Interviewer: The target is a Gnk2-homologous domain from putative cysteine-rich repeat secretory protein 20 of Arabidopsis thaliana: YLQHKCIVSEGKYQPGSVYEKNLNIIIRASSAGDFRSGFDLVFRGKGSNFVTLMYQCRGDSYWSRCRSCYTTALSALRKRCSRNKGGIIWYDQCLMEISSIRN

The starting binder is a nanobody: QVQLQESGGGLVQAGGSLRLSCTTSGFTISLYTLSWFRQAPGEEREFVGAILSGSGFTDYADSVKGRFTISRDNAKNTFYLQMNSLKTEDTAVYYCAKGDGFGYYLDSDGLDYWGQGTQVTVSS

This is the structural model for those sequences.
Amino acid sequence: YLQHKCIVSEGKYQPGSVYEKNLNIIIRASSAGDFRSGFDLVFRGKGSNFVTLMYQCRGDSYWSRCRSCYTTALSALRKRCSRNKGGIIWYDQCLMEISSIRN
Amino acid sequence: QVQLQESGGGLVQAGGSLRLSCTTSGFTISLYTLSWFRQAPGEEREFVGAILSGSGFTDYADSVKGRFTISRDNAKNTFYLQMNSLKTEDTAVYYCAKGDGFGYYLDSDGLDYWGQGTQVTVSS
Repeated sequence: YLQHKCIVSEGKYQPGSVYEKNLNIIIRASSAGDFRSGFDLVFRGKGSNFVTLMYQCRGDSYWSRCRSCYTTALSALRKRCSRNKGGIIWYDQCLMEISSIRN
Repeated sequence: QVQLQESGGGLVQAGGSLRLSCTTSGFTISLYTLSWFRQAPGEEREFVGAILSGSGFTDYADSVKGRFTISRDNAKNTFYLQMNSLKTEDTAVYYCAKGDGFGYYLDSDGLDYWGQGTQVTVSS
């Protein structure tokens, strides 16, 4: 663990909301990968219910280490930035961002 | 050179089934997220479902979940929409689409390549 930032300006989502449903779906979608590329960007929703998840592993991180970092980063980001629409967390082996901002 | 072409549309009675095909060329379909959208007269294009690159994870609009299934056949460069238990509200022109990278959208703005569409009409 290096650092995290909760993006307060993006606000919070309500439990049981469409936003939370979209978040859970993109978490399942990104978790289903094999992590060999070391990068993924998944998004779902429209308007106020748009949500993205991005992760990037180090280039020297082989897929099982990347998966372990992803799992750790996701759990920590959800705890540290509980119900925040946006947050970023950095580990030595990877980074993860969850955001409501369309790029 | 990227091309998508829908086929398999037609007239079907409510409760019936139909399988749409999207034949593609100019790309490797397993490397991209592929989506189905539909458009009724006077409406914007509506997300139906998607199949993600690599993993083959599928996602569906709530209105079609449990009734529609997306699959792909990499050897034939084709992906499919199997539509079961059809309702009159499923009447629309159905489009297949390809994005330029990872991820999928619920709206049409992020999709670069589209087929010409195939009409599906569900009669009561």

How does it sit?

Designer: Every structure and binding outcome here is computed, not measured. Numbering is sequential along each chain, with no antibody scheme.

The binder's CDR3 loop lies along a target strand. Its Phe102 rests on target Phe39 and Leu41, its Gly103 pairs backbones with target Leu41, and its Tyr104, Tyr105 and Leu106 cover target Phe43 to Gly45. In CDR2, Ser55 and Phe57 lean on a target helix. Binder Asp59, Asp62 and Asp107 form salt bridges with target Arg44, Lys21 and Arg102, respectively.

Interviewer: Call the best design so far the template. Is binding lower or higher after editing it with Asp59Thr + Phe102Tyr?

Designer: Neither; predicted binding is essentially the same. Thr59 gives up the bridge to target Arg44, while Tyr102 keeps the ring's packing and adds a backbone hydrogen bond to target Arg102. The binder shifts, and its Asp100 also reaches that arginine, perhaps compensating. The template stays.

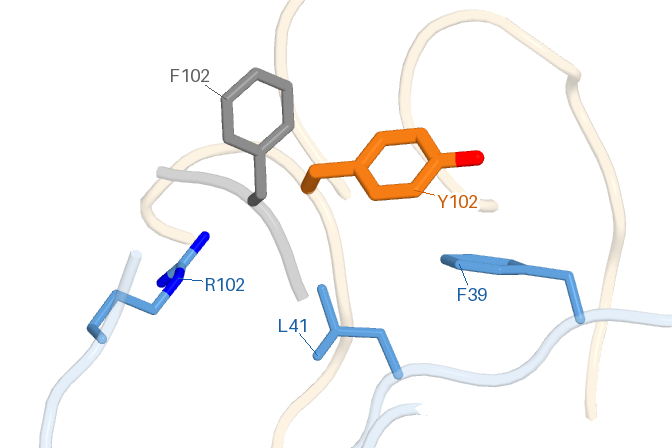
Phe102Tyr near target Phe39, Leu41 and Arg102, with the old binder overlaid on the new pose, the old side chain gray, the new orange and target residues blue. Dashes in these pictures mark polar contacts in a single prediction; the text counts only contacts that most of the models share.

Interviewer: Does Phe57Ile + Asp59Ala do anything to binding?

Designer: Not really; it is predicted neutral and isn't kept. The pose shifts, position 57 leaves the helix for target Ser37, and the bridge to target Arg44 disappears. New bonds to target Ala32 and Arg102 may offset that.

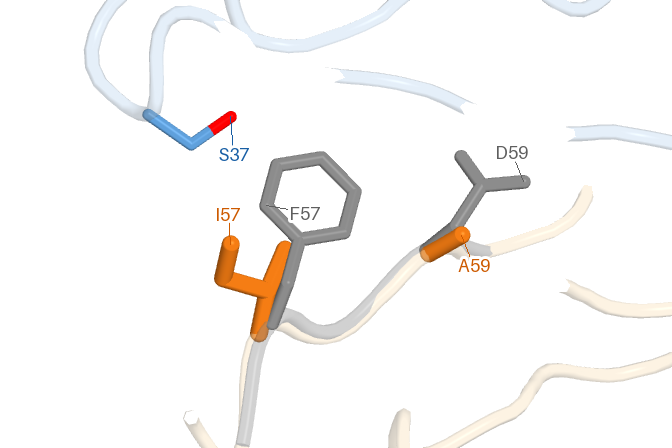
Phe57Ile + Asp59Ala near target Ser37, with the old binder overlaid.

Interviewer: Does Ser55Leu + Gly103Leu + Asp107Trp lose or gain affinity?

Designer: It loses a great deal of predicted affinity, and no reliable pose emerges. Leucine may crowd the strand where glycine pairs with it, and tryptophan cannot form the salt bridge to target Arg102.

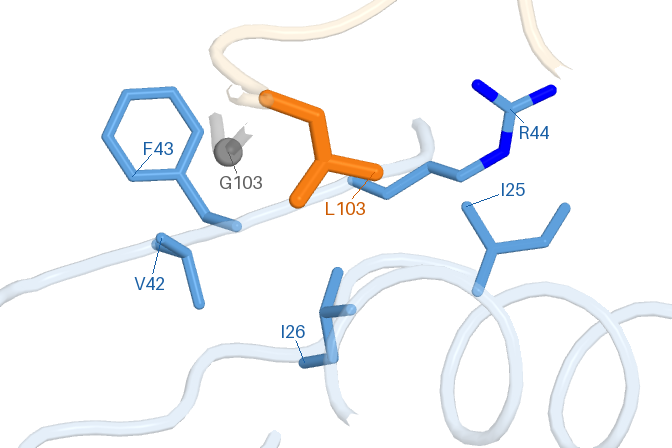
Gly103Leu near target Val42, Phe43 and Arg44, with the old binder overlaid.

Interviewer: Will Phe102Asn + Gly103Val + Tyr105Trp let the binder engage more strongly?

Designer: No, less strongly in the prediction, with its placement uncertain. Asparagine removes the ring covering target Phe39 and Leu41, while the other edits add bulk beside the strand. Any could be responsible.

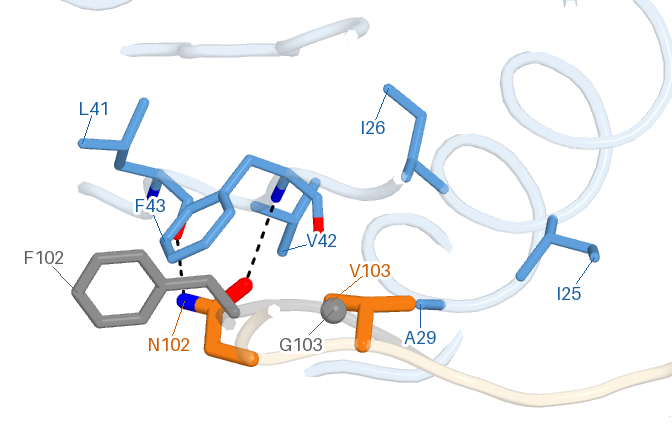
Phe102Asn + Gly103Val near target Leu41, Val42 and Phe43, with the old binder overlaid.

Interviewer: Is binding lower or higher after Gly99Leu + Phe102Arg + Tyr104Arg?

Designer: Lower, as modelled, with no dependable pose. Binder Gly99 has no steady contact to lose, but the two rings lie on target Phe39, Leu41 and Arg44. Arginines may suit that hydrophobic and positive surface poorly.

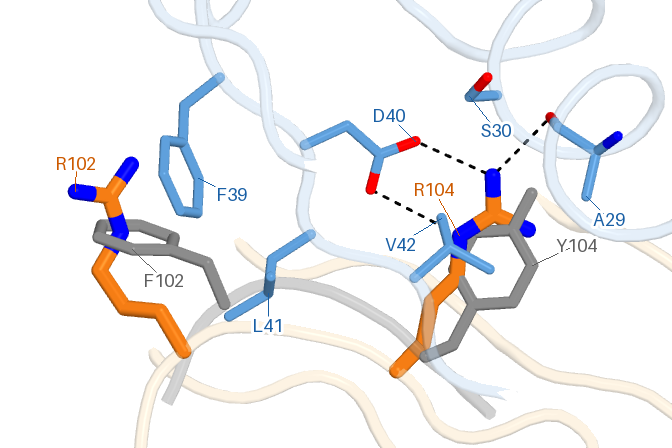
Phe102Arg + Tyr104Arg near target Phe39, Asp40 and Leu41, with the old binder overlaid.

Interviewer: Does Phe102Gly + Tyr104Lys affect binding at all?

Designer: Yes, it greatly weakens predicted binding. The same two rings go, and glycine may loosen the loop. The pose is too uncertain to say what lysine does.

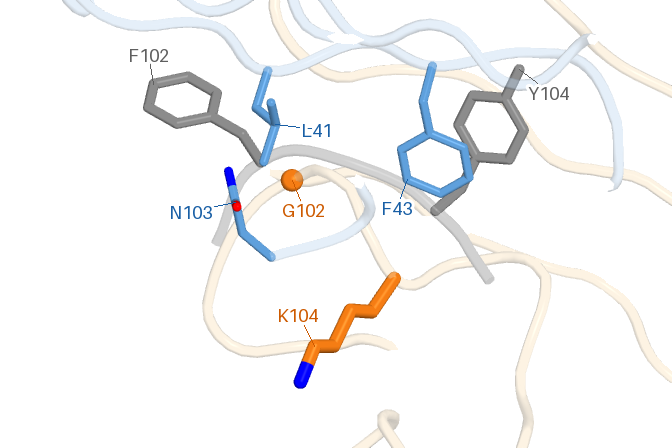
Phe102Gly + Tyr104Lys near target Leu41, Phe43 and Asn103, with the old binder overlaid.

Interviewer: Does Gly103Ala + Tyr104Lys + Asp107Asn lose or gain affinity?

Designer: It gains predicted affinity and becomes the template. Ala103 nestles against target Leu41 and Phe43. Lys104 leaves tyrosine's partner, target Arg44, to lie along target Val42 and bridge to Asp40, while its backbone pairs with target Leu41 and Phe43. Asn107 trades the salt bridge for a backbone bond to target Gly45, and binder Leu106 gains one to target Phe43.

This longer backbone pairing probably explains the gain, though no single edit can be credited. The previous candidate also has Lys104, so its neighbours seem to matter.

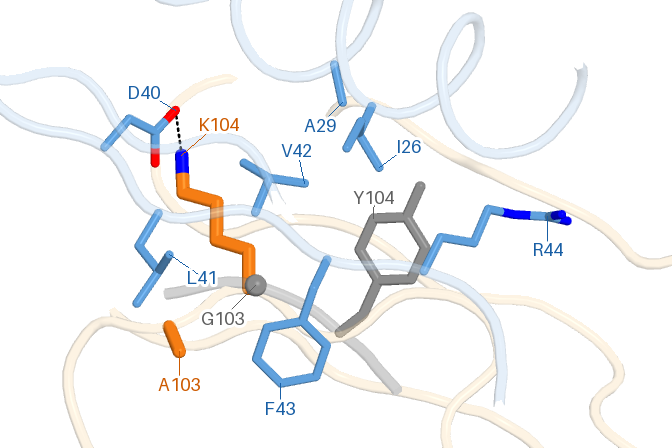
Gly103Ala + Tyr104Lys beside target Asp40, Leu41, Val42 and Phe43.

Interviewer: Will Leu52Val + Gly99Pro make it engage more strongly?

Designer: Yes, far more strongly by prediction, and both edits join the template. Binder Leu52 only grazes target Ala29, and neither new residue steadily touches the target. Binder Phe57 gains contact with target Ala32, which hardly explains so much. Proline restricts the backbone and might hold CDR3 in shape, while the smaller valine might let CDR2 settle.

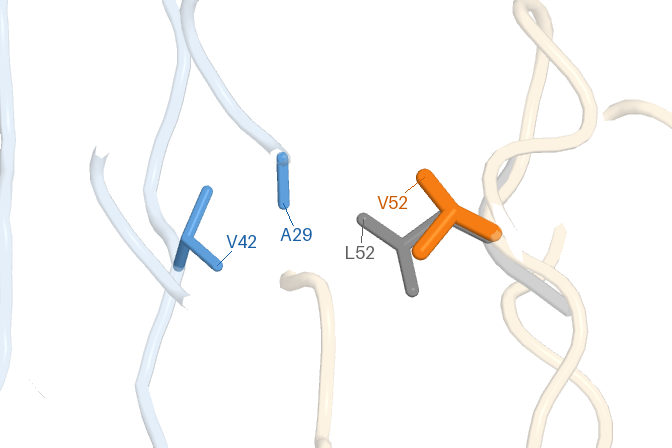
Leu52Val near target Ala29 and Val42.

Interviewer: Is binding lower or higher after Ser108Asn + Asp109Glu?

Designer: Neither, as computed, so the template stands. Glancing contacts become a hydrogen bond from Asn108 to the backbone of target Phe43 and a salt bridge from Glu109 to target Lys46. Such polar bonds may only repay the cost of displacing water.

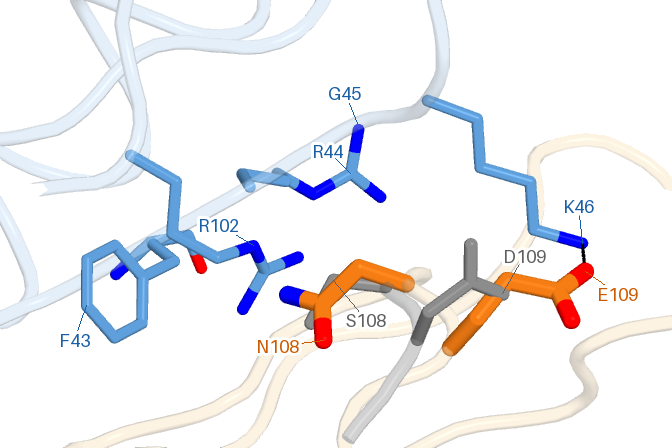
Ser108Asn + Asp109Glu near target Phe43, Lys46 and Arg102.

Interviewer: Does Ser55Gly + Ser108Tyr do anything?

Designer: Not really; predicted binding holds level, and neither edit is kept. Tyr108 lies against target Phe43 and hydrogen-bonds to target Arg102, but CDR2 lets go of target Ala32, and binder Ala103 loses target Phe43. The changes may cancel.

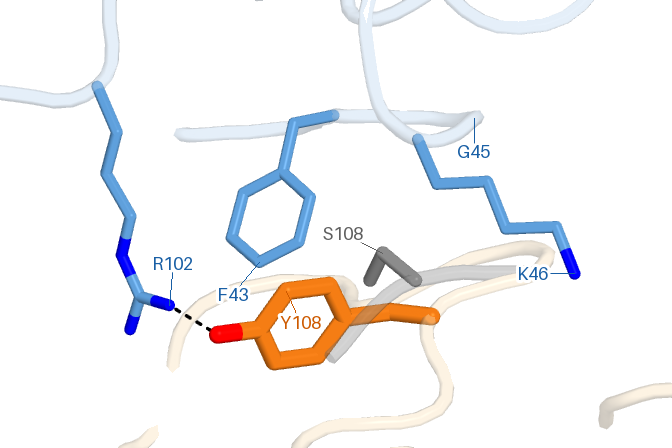
Ser108Tyr near target Phe43, Lys46 and Arg102.

Interviewer: Does Ser30Arg + Asp109Glu lose or gain affinity?

Designer: It loses predicted affinity, and the contacts don't show why. Binder position 30 has no steady partner before or after, and Glu109 only brushes target Arg102, without bridging to target Lys46.

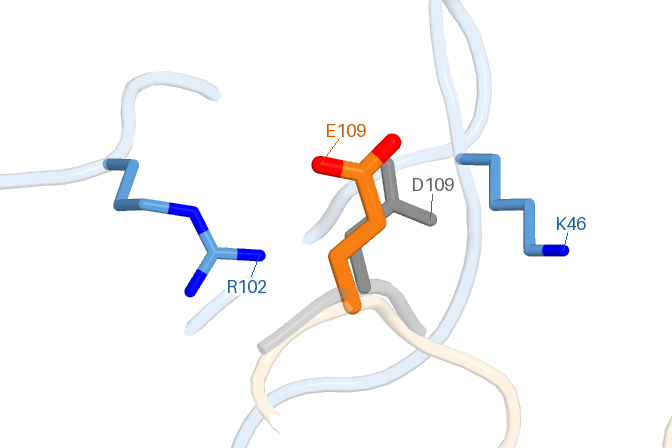
Asp109Glu near target Lys46 and Arg102.

Interviewer: Will Lys104Tyr + Asp109Tyr give stronger engagement?

Designer: No, far weaker by prediction, without a trustworthy pose. Restoring Tyr104 removes the bridge to target Asp40 and may disturb the backbone pairing. Tyr109 also removes a negative charge near target Lys46 and Arg102.

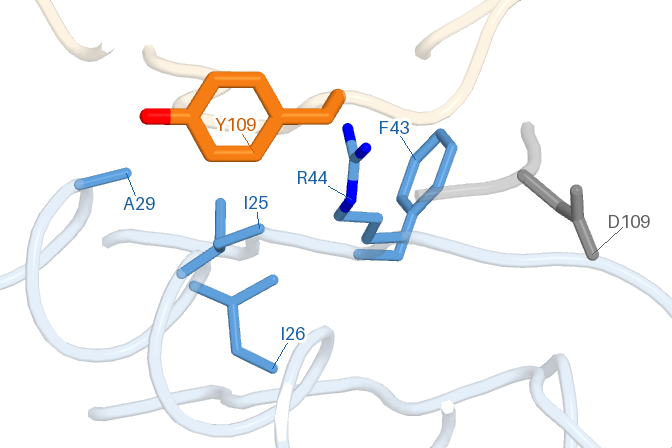
Asp109Tyr near target Ile25, Phe43 and Arg44, with the old binder overlaid.

Interviewer: Is binding lower or higher after Asp109Glu + Gly110Arg?

Designer: Essentially the same in the model, so the template stays. Glu109 bridges to target Lys46, and Arg110 reaches the backbone of target Asn103, where glycine has no partner. However, binder Ala103 and Asn107 lose their contacts with target Phe43 and Gly45, perhaps an even trade.

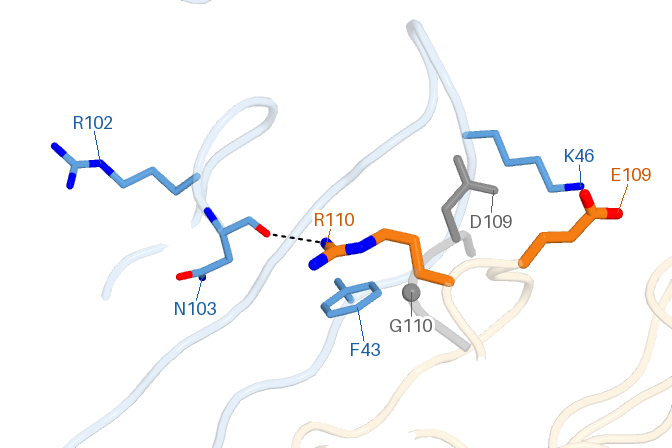
Asp109Glu + Gly110Arg near target Lys46, Arg102 and Asn103.

Interviewer: Does Asp59Thr + Ala103Val change binding?

Designer: Yes, predicted binding falls steeply and the pose becomes uncertain. Threonine drops the bridge to target Arg44, but an earlier candidate tolerates that, albeit on another template. I therefore suspect branched valine is too bulky where alanine meets target Leu41 and Phe43.

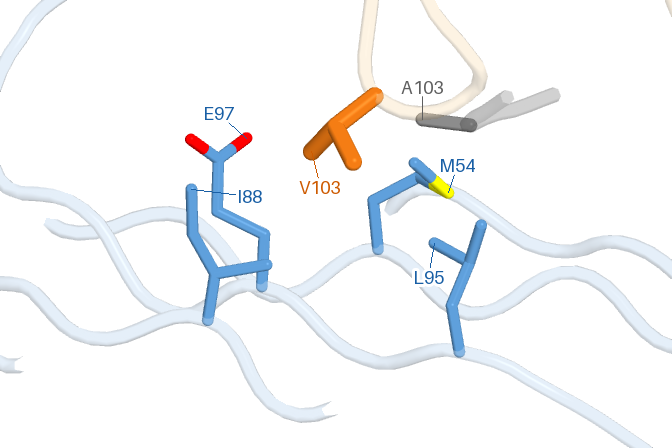
Ala103Val near target Met54, Ile88 and Leu95, with the old binder overlaid.

Interviewer: Does Lys104Leu + Tyr105Trp lose or gain affinity?

Designer: It loses heavily in the prediction, with no settled placement. Leucine cannot pair charges with target Asp40, and tryptophan may not fit where tyrosine rests on target Phe43.

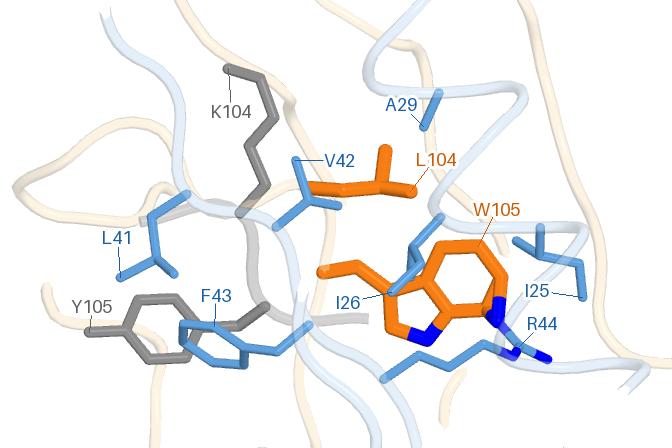
Lys104Leu + Tyr105Trp near target Leu41, Val42 and Phe43.

Interviewer: Will Lys104Arg + Leu106Met let it engage more strongly?

Designer: No, far less strongly as modelled, and the pose is unreliable. Both positions pair backbones with the target. Arginine keeps the charge, but its broad tip may not fit by target Asp40 and Val42. Methionine could also contribute.

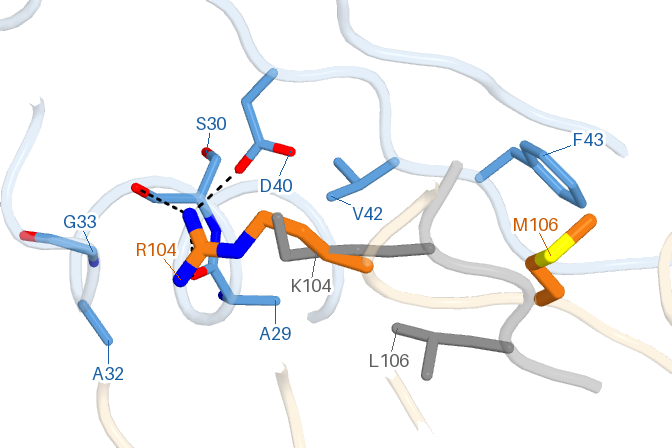
Lys104Arg + Leu106Met near target Asp40, Val42 and Phe43.

Interviewer: Does Leu106Met + Gly110Arg do anything to binding?

Designer: Not really; it is predicted neutral and isn't adopted. Met106 keeps leucine's backbone bonds and adds contact with target Ile25, Ile26 and Ala29, while Arg110 puts a like charge beside target Arg102, possibly offsetting that. Since methionine is tolerated here, Lys104Arg is the likelier cause of the previous loss.

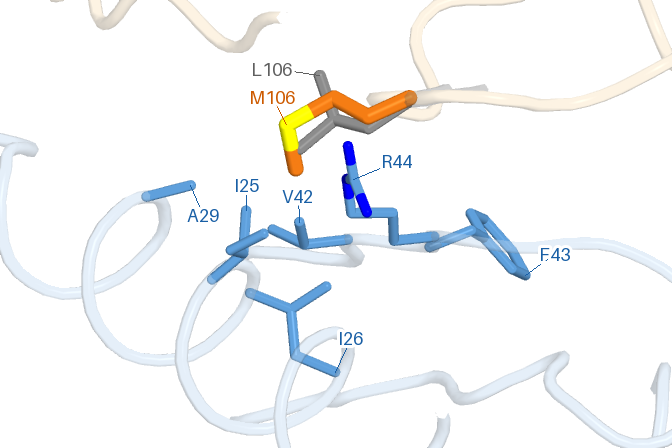
Leu106Met near target Ile25, Ile26, Ala29 and Arg44.

Interviewer: Is binding lower or higher after Phe57Ile + Asp59Gln + Asn107His?

Designer: Much lower by prediction, with no clear pose. The ring on the target helix and the bridge to target Arg44 both go, and histidine may disturb pairing with target Gly45. The starting design tolerates similar CDR2 edits, so either histidine or the changed template could explain the difference.

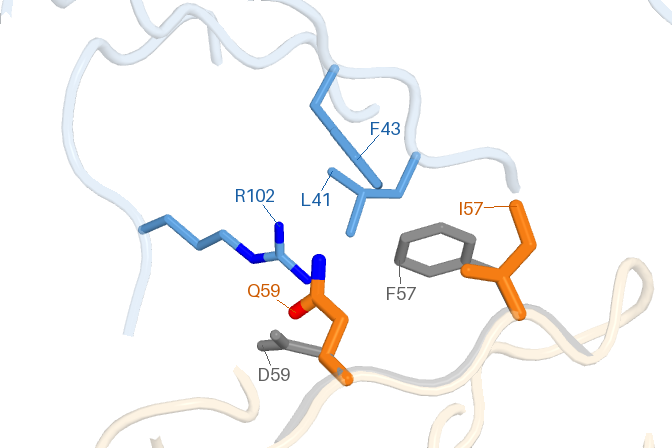
Phe57Ile + Asp59Gln near target Leu41, Phe43 and Arg102, with the old binder overlaid.

Interviewer: Does Leu31Gly + Leu111Glu lose or gain affinity?

Designer: It gains slightly in predicted affinity and becomes the template. Neither position steadily contacts the target before or after, so the effect is probably indirect. Binder Ser108 now meets target Arg44 and Phe50 and bonds through its backbone to target Arg102, while binder Asn107 slips off target Arg44.

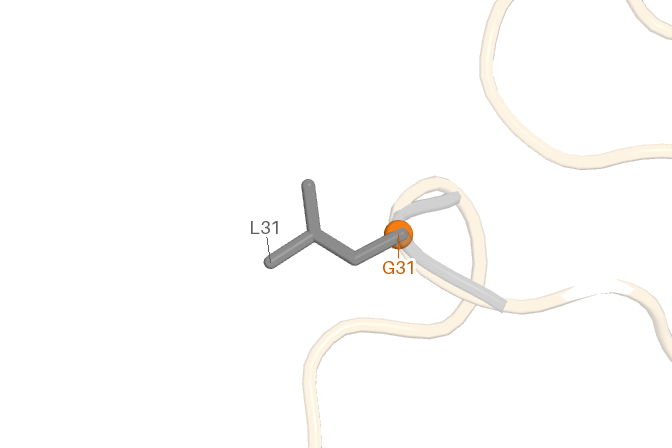
Leu31Gly, with no target residue near enough to draw.

Interviewer: Which design is best overall?

Designer: That candidate, predicted to bind far better than the start and with a confident interface. It carries Leu31Gly + Leu52Val + Gly99Pro + Gly103Ala + Tyr104Lys + Asp107Asn + Leu111Glu.

Its sequence is: QVQLQESGGGLVQAGGSLRLSCTTSGFTISGYTLSWFRQAPGEEREFVGAIVSGSGFTDYADSVKGRFTISRDNAKNTFYLQMNSLKTEDTAVYYCAKPDGFAKYLNSDGEDYWGQGTQVTVSS

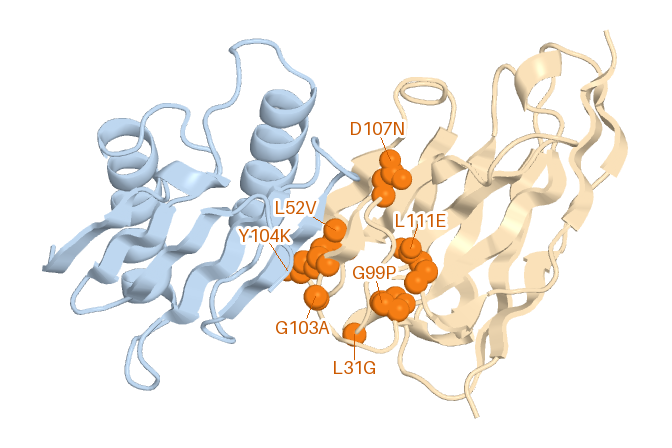
The final complex, with the target pale blue, the binder pale orange and changed side chains as orange spheres.

Interviewer: What does this target want from a binder?

Designer: The predictions favor a CDR3 that pairs backbones with target Leu41, Phe43 and Gly45. On the binder, that goes with a small alanine at 103, lysine at 104 to reach target Asp40, tyrosine at 105 against target Phe43, leucine or methionine at 106, and asparagine at 107. Binder Phe57 supplies a ring for the helix, and Asp59 a negative charge for target Arg44. Binder Val52 and Pro99 are strongly favored together, despite making no steady contact.

Although the edits come in groups, the predictions argue against enlarging Ala103, replacing Lys104 even with arginine, putting tryptophan at 105, or removing the ring at 102. Extra contacts from new side chains at binder positions 108 to 110 bring no predicted gain.